A histidine with an arginine beside it marks the binding site on SixA, a phosphohistidine phosphatase from an unclassified Marinobacterium. The site is mostly loops, and the binder is a helical miniprotein of 83 residues.

Target sequence: MRILLMRHAEAAPGFPDESRRLTPYGEASLQNRPEGLQPFLDELTHIFVSPYQRTQQTLANLLPNREALLLDLITPEGEPEAVFNYLQSLPDESRVLLVTHMPLVGRLFSSLVEGESRFGVGFMPAQIEVVDCDLPAAGLGRSIAQFTHYP

Starting binder: QRLSEREKLRIFSDALDRLIRDGSSSLEELKAQFRELFGVDVEDLLPPGASAAEQLEFFRHQFEEDTPEEWIRHIEEARRARQ

Co-folded model of the target and the binder:
Amino acid sequence: MRILLMRHAEAAPGFPDESRRLTPYGEASLQNRPEGLQPFLDELTHIFVSPYQRTQQTLANLLPNREALLLDLITPEGEPEAVFNYLQSLPDESRVLLVTHMPLVGRLFSSLVEGESRFGVGFMPAQIEVVDCDLPAAGLGRSIAQFTHYP
Amino acid sequence: QRLSEREKLRIFSDALDRLIRDGSSSLEELKAQFRELFGVDVEDLLPPGASAAEQLEFFRHQFEEDTPEEWIRHIEEARRARQ
Repeated sequence: MRILLMRHAEAAPGFPDESRRLTPYGEASLQNRPEGLQPFLDELTHIFVSPYQRTQQTLANLLPNREALLLDLITPEGEPEAVFNYLQSLPDESRVLLVTHMPLVGRLFSSLVEGESRFGVGFMPAQIEVVDCDLPAAGLGRSIAQFTHYP
Repeated sequence: QRLSEREKLRIFSDALDRLIRDGSSSLEELKAQFRELFGVDVEDLLPPGASAAEQLEFFRHQFEEDTPEEWIRHIEEARRARQ
């Protein structure tokens, strides 16, 4: 399985949290596709997005012509083990994009690659980490690429 | 001498942790420190008419979610909007 872990682009403060929207900076950053990212996006078989406004806006700017499934498991309070259990229900050769939030995205990466999910690593807004694994589980992932978005 | 915006954010984050965890913090104290460090009111970052509960939730959840670079941009935007 290949997993693209993406944090949403920069969002403005506001209320309620699920309705926070991207800033002009966040939208502009998604217009500048990093070199080498496109082949990974072209091979995607499954696209999942958190139901929050900022993650849905991020996907719409990144891949305007692709459909995604709303996935409640990848909201900010999500747990890495629950996400891994869900991903294990997919075909082994799946190419998956998860558009999610800090802290979960950092905990997912740390768990997959380092085997430890307590604190996770930081993600920049709209950052994508590409992880290969035979099985989506703690310590079984290998980071193969990283992409950042800037305006 | 002059504190960078990143140093101000670290100082505020530490103060937020102490005040909230010790149970001695008030929203007024947090807002006064935010204004002292950054020169803008927290209300300048939020939709007009944010309640006291919404402002406290901002400190507890939204402030810690974003990177320092994101907060520097939010604060700079608020400074610009006051002019």

Every structure and outcome here is computed by prediction, and none is measured. Each variant is built on the best design so far, the incumbent, and compared with it. Swapped residues belong to the binder, and the partners named for them belong to SixA.

The first variant is L45V/E57I. Leu45, in a loop, grazes the target's Pro13, while Glu57 in helix 3 rests on Phe15. This variant is predicted to lose affinity. Val45 still brushes Pro13, but Ile57 has no lasting partner, and the binder's Gln62 loses its hydrogen bond to the Gly14 backbone. Weaker coverage of this target loop may be the cost, though either swap could be responsible.

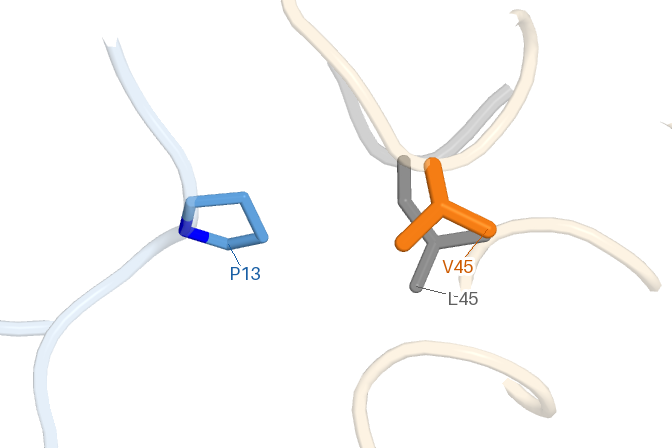
L45V beside the target's Pro13, with the old side chain gray, the new one orange and target residues blue. Only one of the repeated predictions is pictured each time, with dashes for its possible hydrogen bonds; the discussion ignores those that don't recur across predictions.

In S13A/Q62M/F63M, only Gln62 in helix 3 starts with steady partners, bonding to the Gly14 backbone and leaning on Arg20. The swaps make the binder bind no differently in the model. Met62 packs on Pro13, while Ala13 and Met63 stay out of contact. Nonpolar packing may compensate for the lost hydrogen bond.

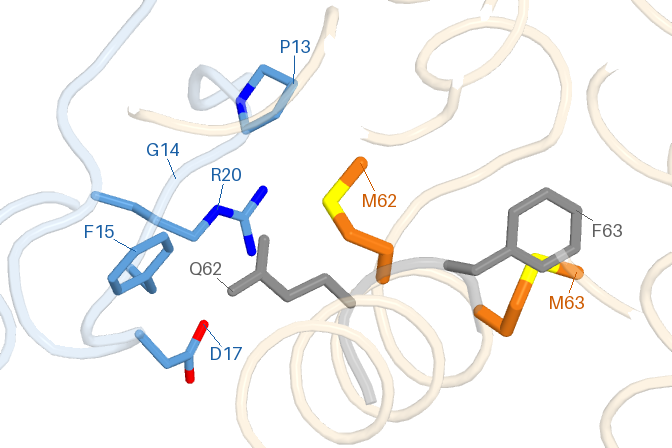
Q62M and F63M with the target's Pro13, Gly14, Phe15, Asp17 and Arg20.

E65M/E70D alters two acids. Glu65 in helix 3 forms salt bridges with Arg20 and Arg54, close to the like charge of Asp17. Glu70 in helix 4 pairs with Arg7 and lies against Glu10 and Pro125. With these swaps, the complex is predicted to form far less readily, and no reliable pose emerges. Methionine has no charge and aspartate has less reach, so both arginine pairings could suffer.

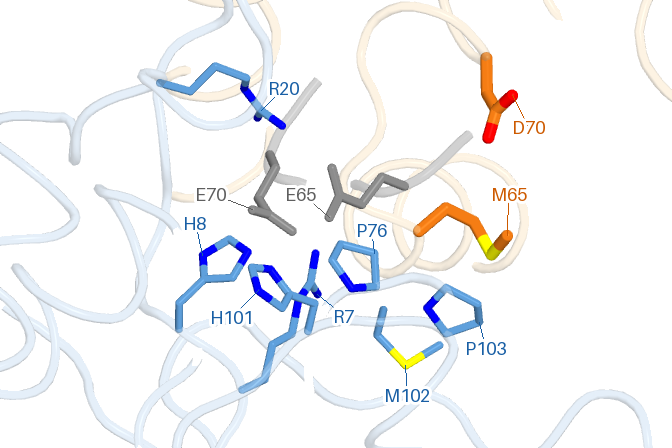
E65M and E70D near the target's Arg7, His8, Arg20 and Met102.

E64R reverses the charge of a helix 3 residue with no stable target contact. The variant is expected to keep roughly the incumbent's affinity. Arg64 finds no partner either, which probably explains the tolerance.

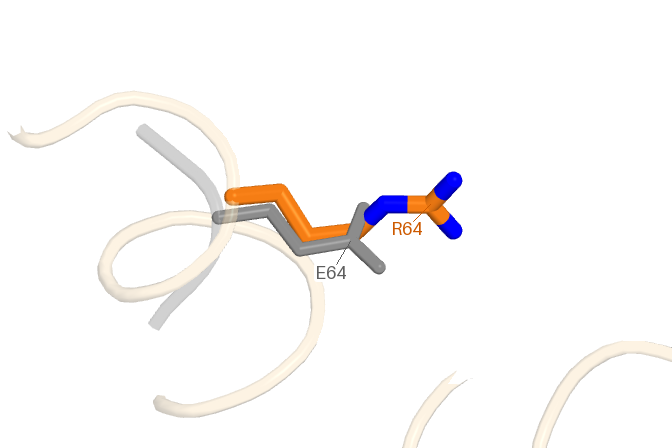
E64R, with no target residue near enough to draw.

L45S/E69L/E70M replaces Leu45 at the edge of Pro13, the uncontacted Glu69 in helix 4, and Glu70, the partner of Arg7. The swaps make predicted binding far worse, leaving the binder without a credible placement. Losing the Arg7 salt bridge is a plausible cause, but the other two swaps cannot be cleared.

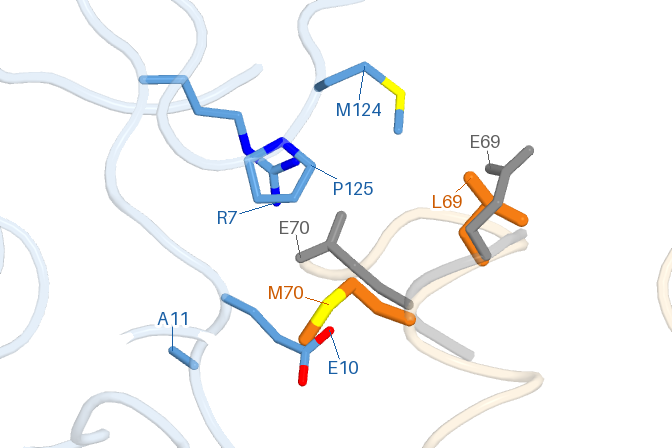
E70M and E69L, overlaid on the incumbent's pose, near the target's Arg7, Glu10 and Pro125.

Q62M/E65R removes Gln62's bond to Gly14 and puts a positive charge where Glu65 meets Arg20 and Arg54. Upon this change, the modelled complex forms more readily, and the variant becomes the incumbent. Arg65 bridges to Asp17 and Glu77, packs on Pro76 and hydrogen-bonds through its backbone to Arg7, although it sits near the positive Arg54. Met62 has no steady contact. The target offers both charges here, so arginine seems to find an alternative set of partners. Neither swap is tested alone.

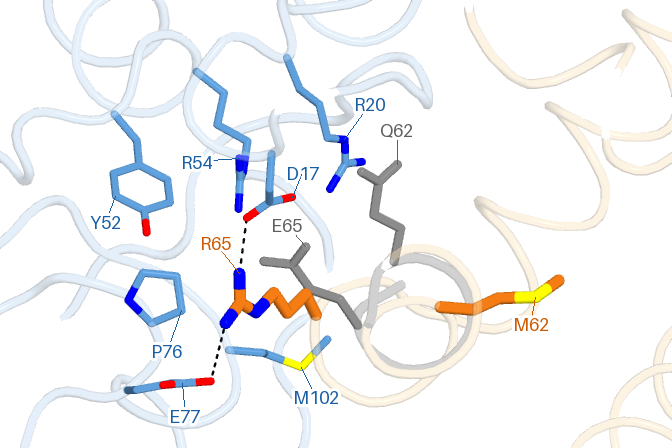
E65R and Q62M among the target's Asp17, Arg20, Arg54, Pro76 and Glu77.

L45F/R65Q/D66L enlarges Leu45, which skims Pro13 and Gly14, and neutralizes two charges: Arg65, paired with Asp17 and Glu77, and the loop residue Asp66, paired with Arg7 and Arg20. The variant is predicted to lose much of its affinity, and its pose is uncertain. Neither glutamine nor leucine can form a salt bridge, which likely matters in such a charged site.

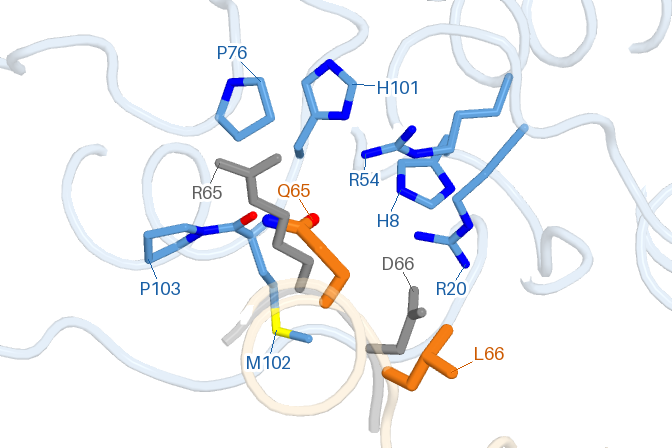
R65Q and D66L, overlaid on the incumbent's pose, near the target's His8, Arg20 and Arg54.

E70Q/R73K changes helix 4, where Glu70 pairs with Arg7, and Arg73 pairs with Glu10 while packing on Tyr25. The swaps make the binder bind far worse in the prediction, with no dependable docking. Both look conservative, yet glutamine drops the charge and lysine lacks arginine's broad, flat tip. Either loss could matter.

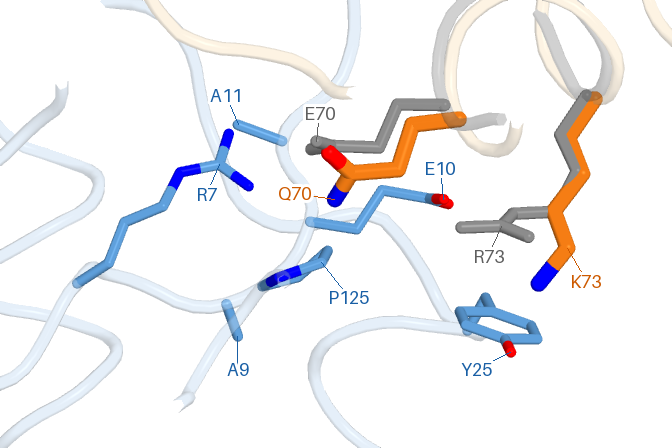
E70Q and R73K, overlaid on the incumbent's pose, with the target's Arg7, Glu10 and Tyr25.

H61N shortens a helix 3 residue that lightly touches Asp17 and Glu77. With it, the computed complex forms less readily. Asn61 brushes only Asp17, and the binder's Pro47 gains contact with Phe15. The histidine ring may suit this acidic edge better, but such faint contacts explain little.

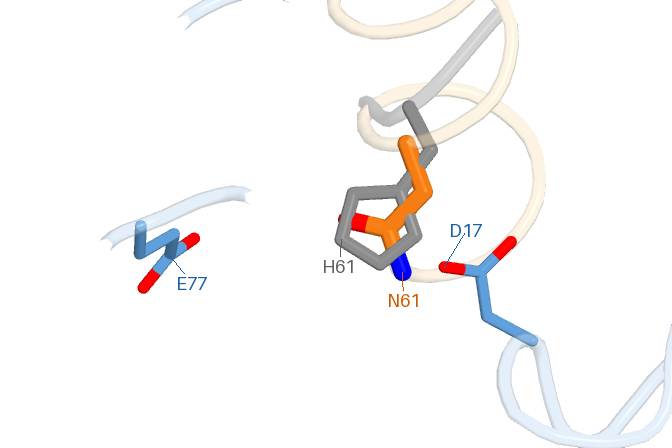
H61N near the target's Asp17 and Glu77.

E54D/F59L/R65E makes three swaps in helix 3. The binder's Glu54 lies on Phe15, Phe59 has no target partner, and Arg65 pairs with Asp17 and Glu77. The variant is predicted to gain affinity and takes over as incumbent. Glu65 recovers the salt bridges to the target's Arg20 and Arg54, hydrogen-bonds to His8 and His101, and packs on Met102. Asp54 stays on Phe15, and Leu59 remains out of contact. The binder's Leu46 now meets Pro13 as its Trp71 leaves, and its Pro47 and Ala50 reach Phe15. An acid plausibly suits the histidine and arginine pocket, but the gain belongs to the three swaps together.

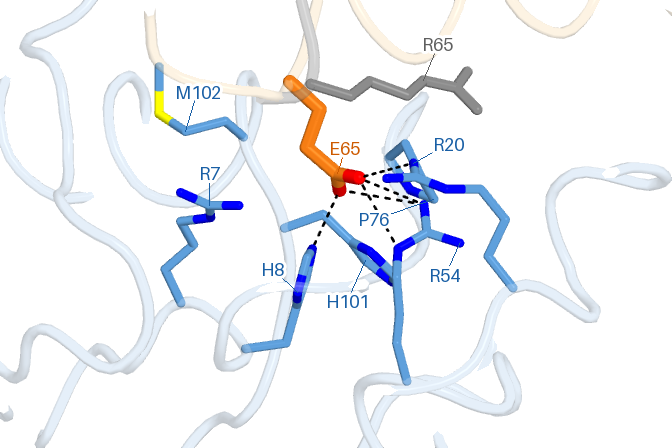
R65E among the target's Arg7, His8, Arg20, Arg54, His101 and Met102.

A50L enlarges a loop residue that touches Phe15. The swap improves predicted binding and is carried forward. Leu50 packs on Phe15, joined by the binder's Glu57, while its Leu46 and Pro47 give up their packing on Pro13 and Phe15. Leucine probably covers more of the aromatic ring than alanine can, and here the credit goes to a single swap.

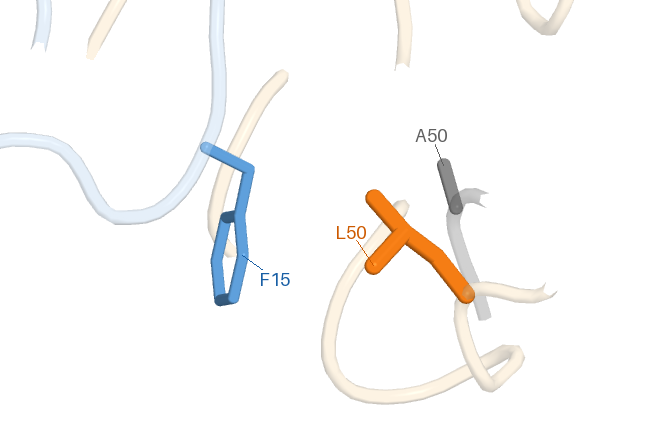
A50L against the target's Phe15.

L50A/F58Y/E64D changes Leu50 on Phe15 and two helix 3 residues, Phe58 on Pro13 and Glu64 near the like charge of Glu77. After these swaps, the modelled complex forms less readily. Tyr58 bonds to the Gly14 backbone and packs on Asp17, and Asp64 grazes Met102 and Pro103. Ala50 and the binder's Asp54 and Glu57 all come off Phe15, although its Pro47 returns there. The new hydrogen bond apparently fails to repay the lost packing, consistent with the benefit of Leu50.

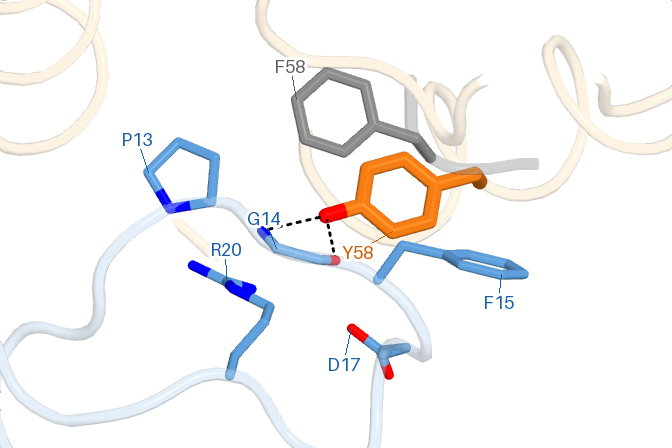
F58Y with the target's Pro13, Gly14, Phe15 and Asp17.

In L45N/M62Q/E65W, Leu45 starts on Pro13, Met62 on Pro13 and Arg20, and Glu65 against His8, Arg20 and Arg54. The variant is expected to lose affinity heavily, and the model cannot place it with confidence. A bulky, neutral tryptophan seems ill suited to the charged pocket, and the two amides also make the surface facing Pro13 more polar.

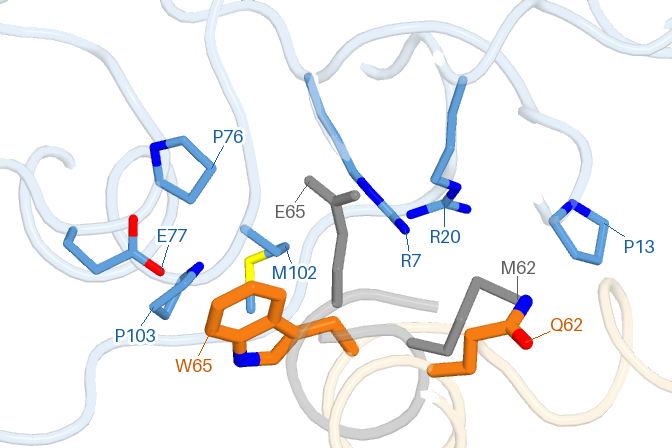
E65W and M62Q near the target's Arg7, Pro13, Arg20 and Met102.

L46V/D54E trims the loop residue Leu46, which just reaches Gly14 and Phe15, and lengthens Asp54, which lies on Phe15. The swaps leave predicted binding about the same, so the incumbent stays. Val46 loses touch with the target, Glu54 stays on Phe15, and the binder's Phe58 picks up Gly14. Either acid seems able to supply the packing at position 54.

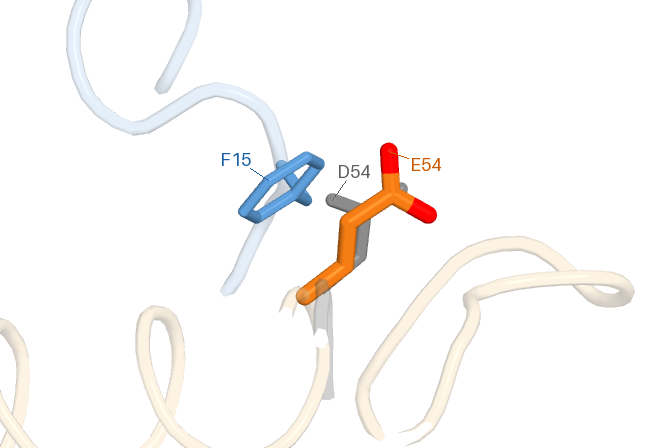
D54E beside the target's Phe15.

L56V/E65Q/H74F replaces the uncontacted Leu56 in helix 3, Glu65 in the arginine pocket, and His74 in helix 4, which bonds to the Ala11 backbone and packs on Pro13. With them, the complex is predicted to form far less readily and has no trustworthy pose. Glutamine keeps glutamate's shape without its charge, and phenylalanine keeps a ring without histidine's hydrogen bonding. The damage could come from either.

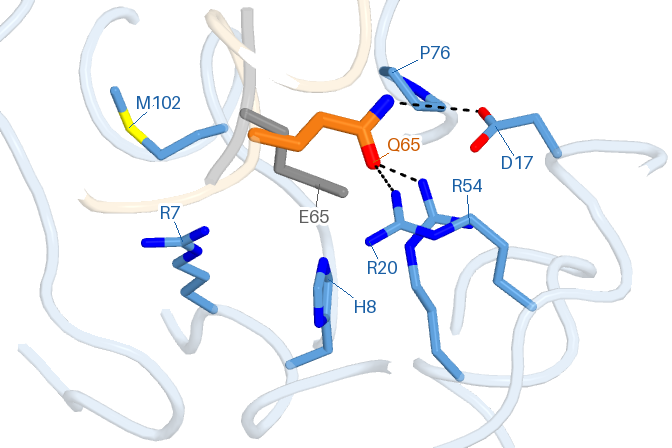
E65Q near the target's Arg7, His8, Arg20 and Arg54.

D54K/R73M changes the binder's Asp54 on Phe15 and its Arg73 on Glu10 and Tyr25. The variant is predicted to suffer a large loss of affinity, with no settled binding mode. Methionine cannot keep the Glu10 salt bridge, a likely cause, although this pair does not separate that from the charge reversal at 54.

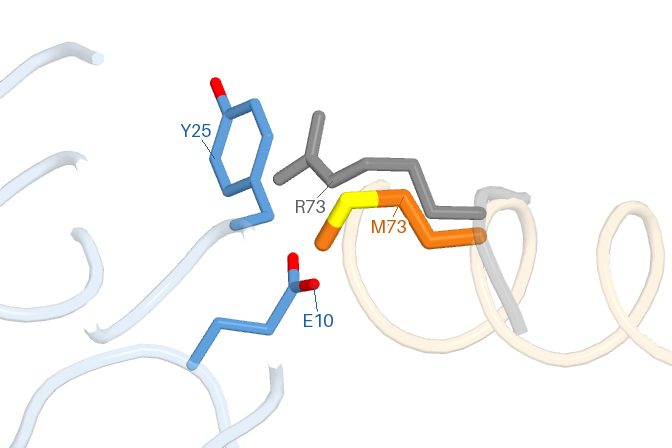
R73M, overlaid on the incumbent's pose, by the target's Glu10 and Tyr25.

E65V/E70A puts small nonpolar residues in place of the acids that meet Arg20, Arg54 and Arg7. The swaps make computed binding far worse, and no convincing pose remains. Both glutamates lose their charge and reach at once, presumably leaving the target's arginines poorly matched.

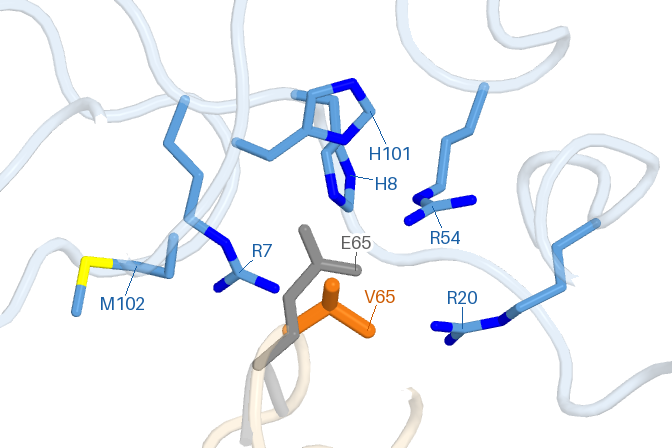
E65V, overlaid on the incumbent's pose, among the target's Arg7, His8, Arg20 and Arg54.

R73M alone replaces the arginine that pairs with Glu10 and packs on Tyr25. Upon this swap, the modelled complex forms far less readily and again lacks a reliable pose. This swap is therefore enough to account for the D54K/R73M result. A long nonpolar chain appears insufficient, and the earlier lysine variant hints that charge alone may be too, though it also carries E70Q.

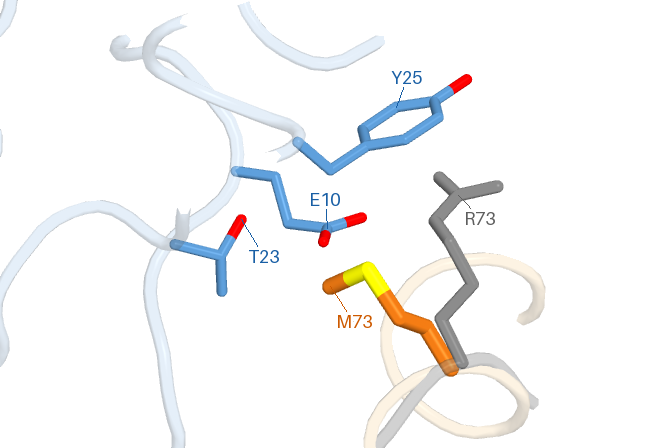
R73M, overlaid on the incumbent's pose, with the target's Glu10, Thr23 and Tyr25.

L45V alone shortens the leucine that packs on Pro13. The variant is predicted to lose affinity. Val45 still touches Pro13, and the binder's Pro47 and Phe58 gain contacts along the same target loop, but its His74 loses the bond to Ala11. The shorter side chain may shift how the binder sits. The same swap may also contribute to the loss with L45V/E57I.

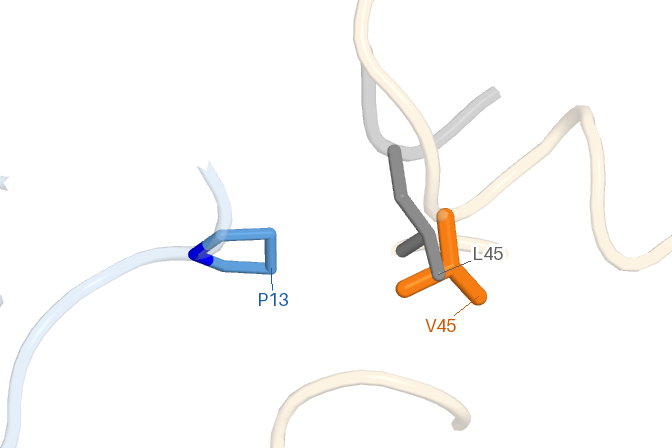
L45V next to the target's Pro13.

The best design is the incumbent established by A50L. It carries A50L/E54D/F59L/Q62M relative to the start, with Glu65 restored. Its modelled interface is confident, and it is predicted to bind far better than the starting binder.

Final binder: QRLSEREKLRIFSDALDRLIRDGSSSLEELKAQFRELFGVDVEDLLPPGLSAADQLEFLRHMFEEDTPEEWIRHIEEARRARQ

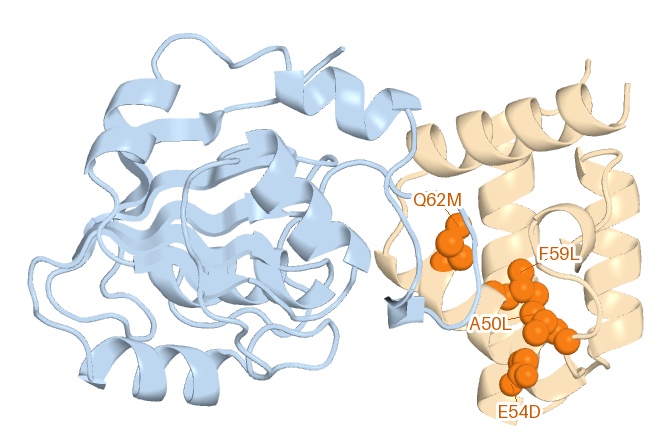
The final complex, with the target pale blue, the binder pale orange and side chains that differ from the start as orange spheres.

The predictions favor a binder that matches SixA's charges and covers its Pro13 to Phe15 loop. The best-supported requirement is arginine at binder position 73, against the target's Glu10 and Tyr25. Glutamate is favored at 65, facing His8, Arg20 and Arg54, although arginine can work there through other partners. Glu70 should stay opposite Arg7, Asp66 opposite Arg20, and His74 against the Ala11 backbone. Evidence for positions 65, 66, 70 and 74 comes only from combined swaps, but every variant with a neutral residue at 65, or anything other than glutamate at 70, fares far worse.

On the nonpolar side, the models favor leucine at binder position 50 over the target's Phe15 and leucine at 45 against Pro13, where the binder's Phe58 and Met62 also pack. Histidine is preferred to asparagine at 61, beside the target's Asp17. Position 54 appears to accept either acid, and 64 tolerates arginine in the starting design. The changes to avoid are neutralizing the central salt bridges, shrinking those two leucines, and assuming that a chemically similar residue will preserve a contact.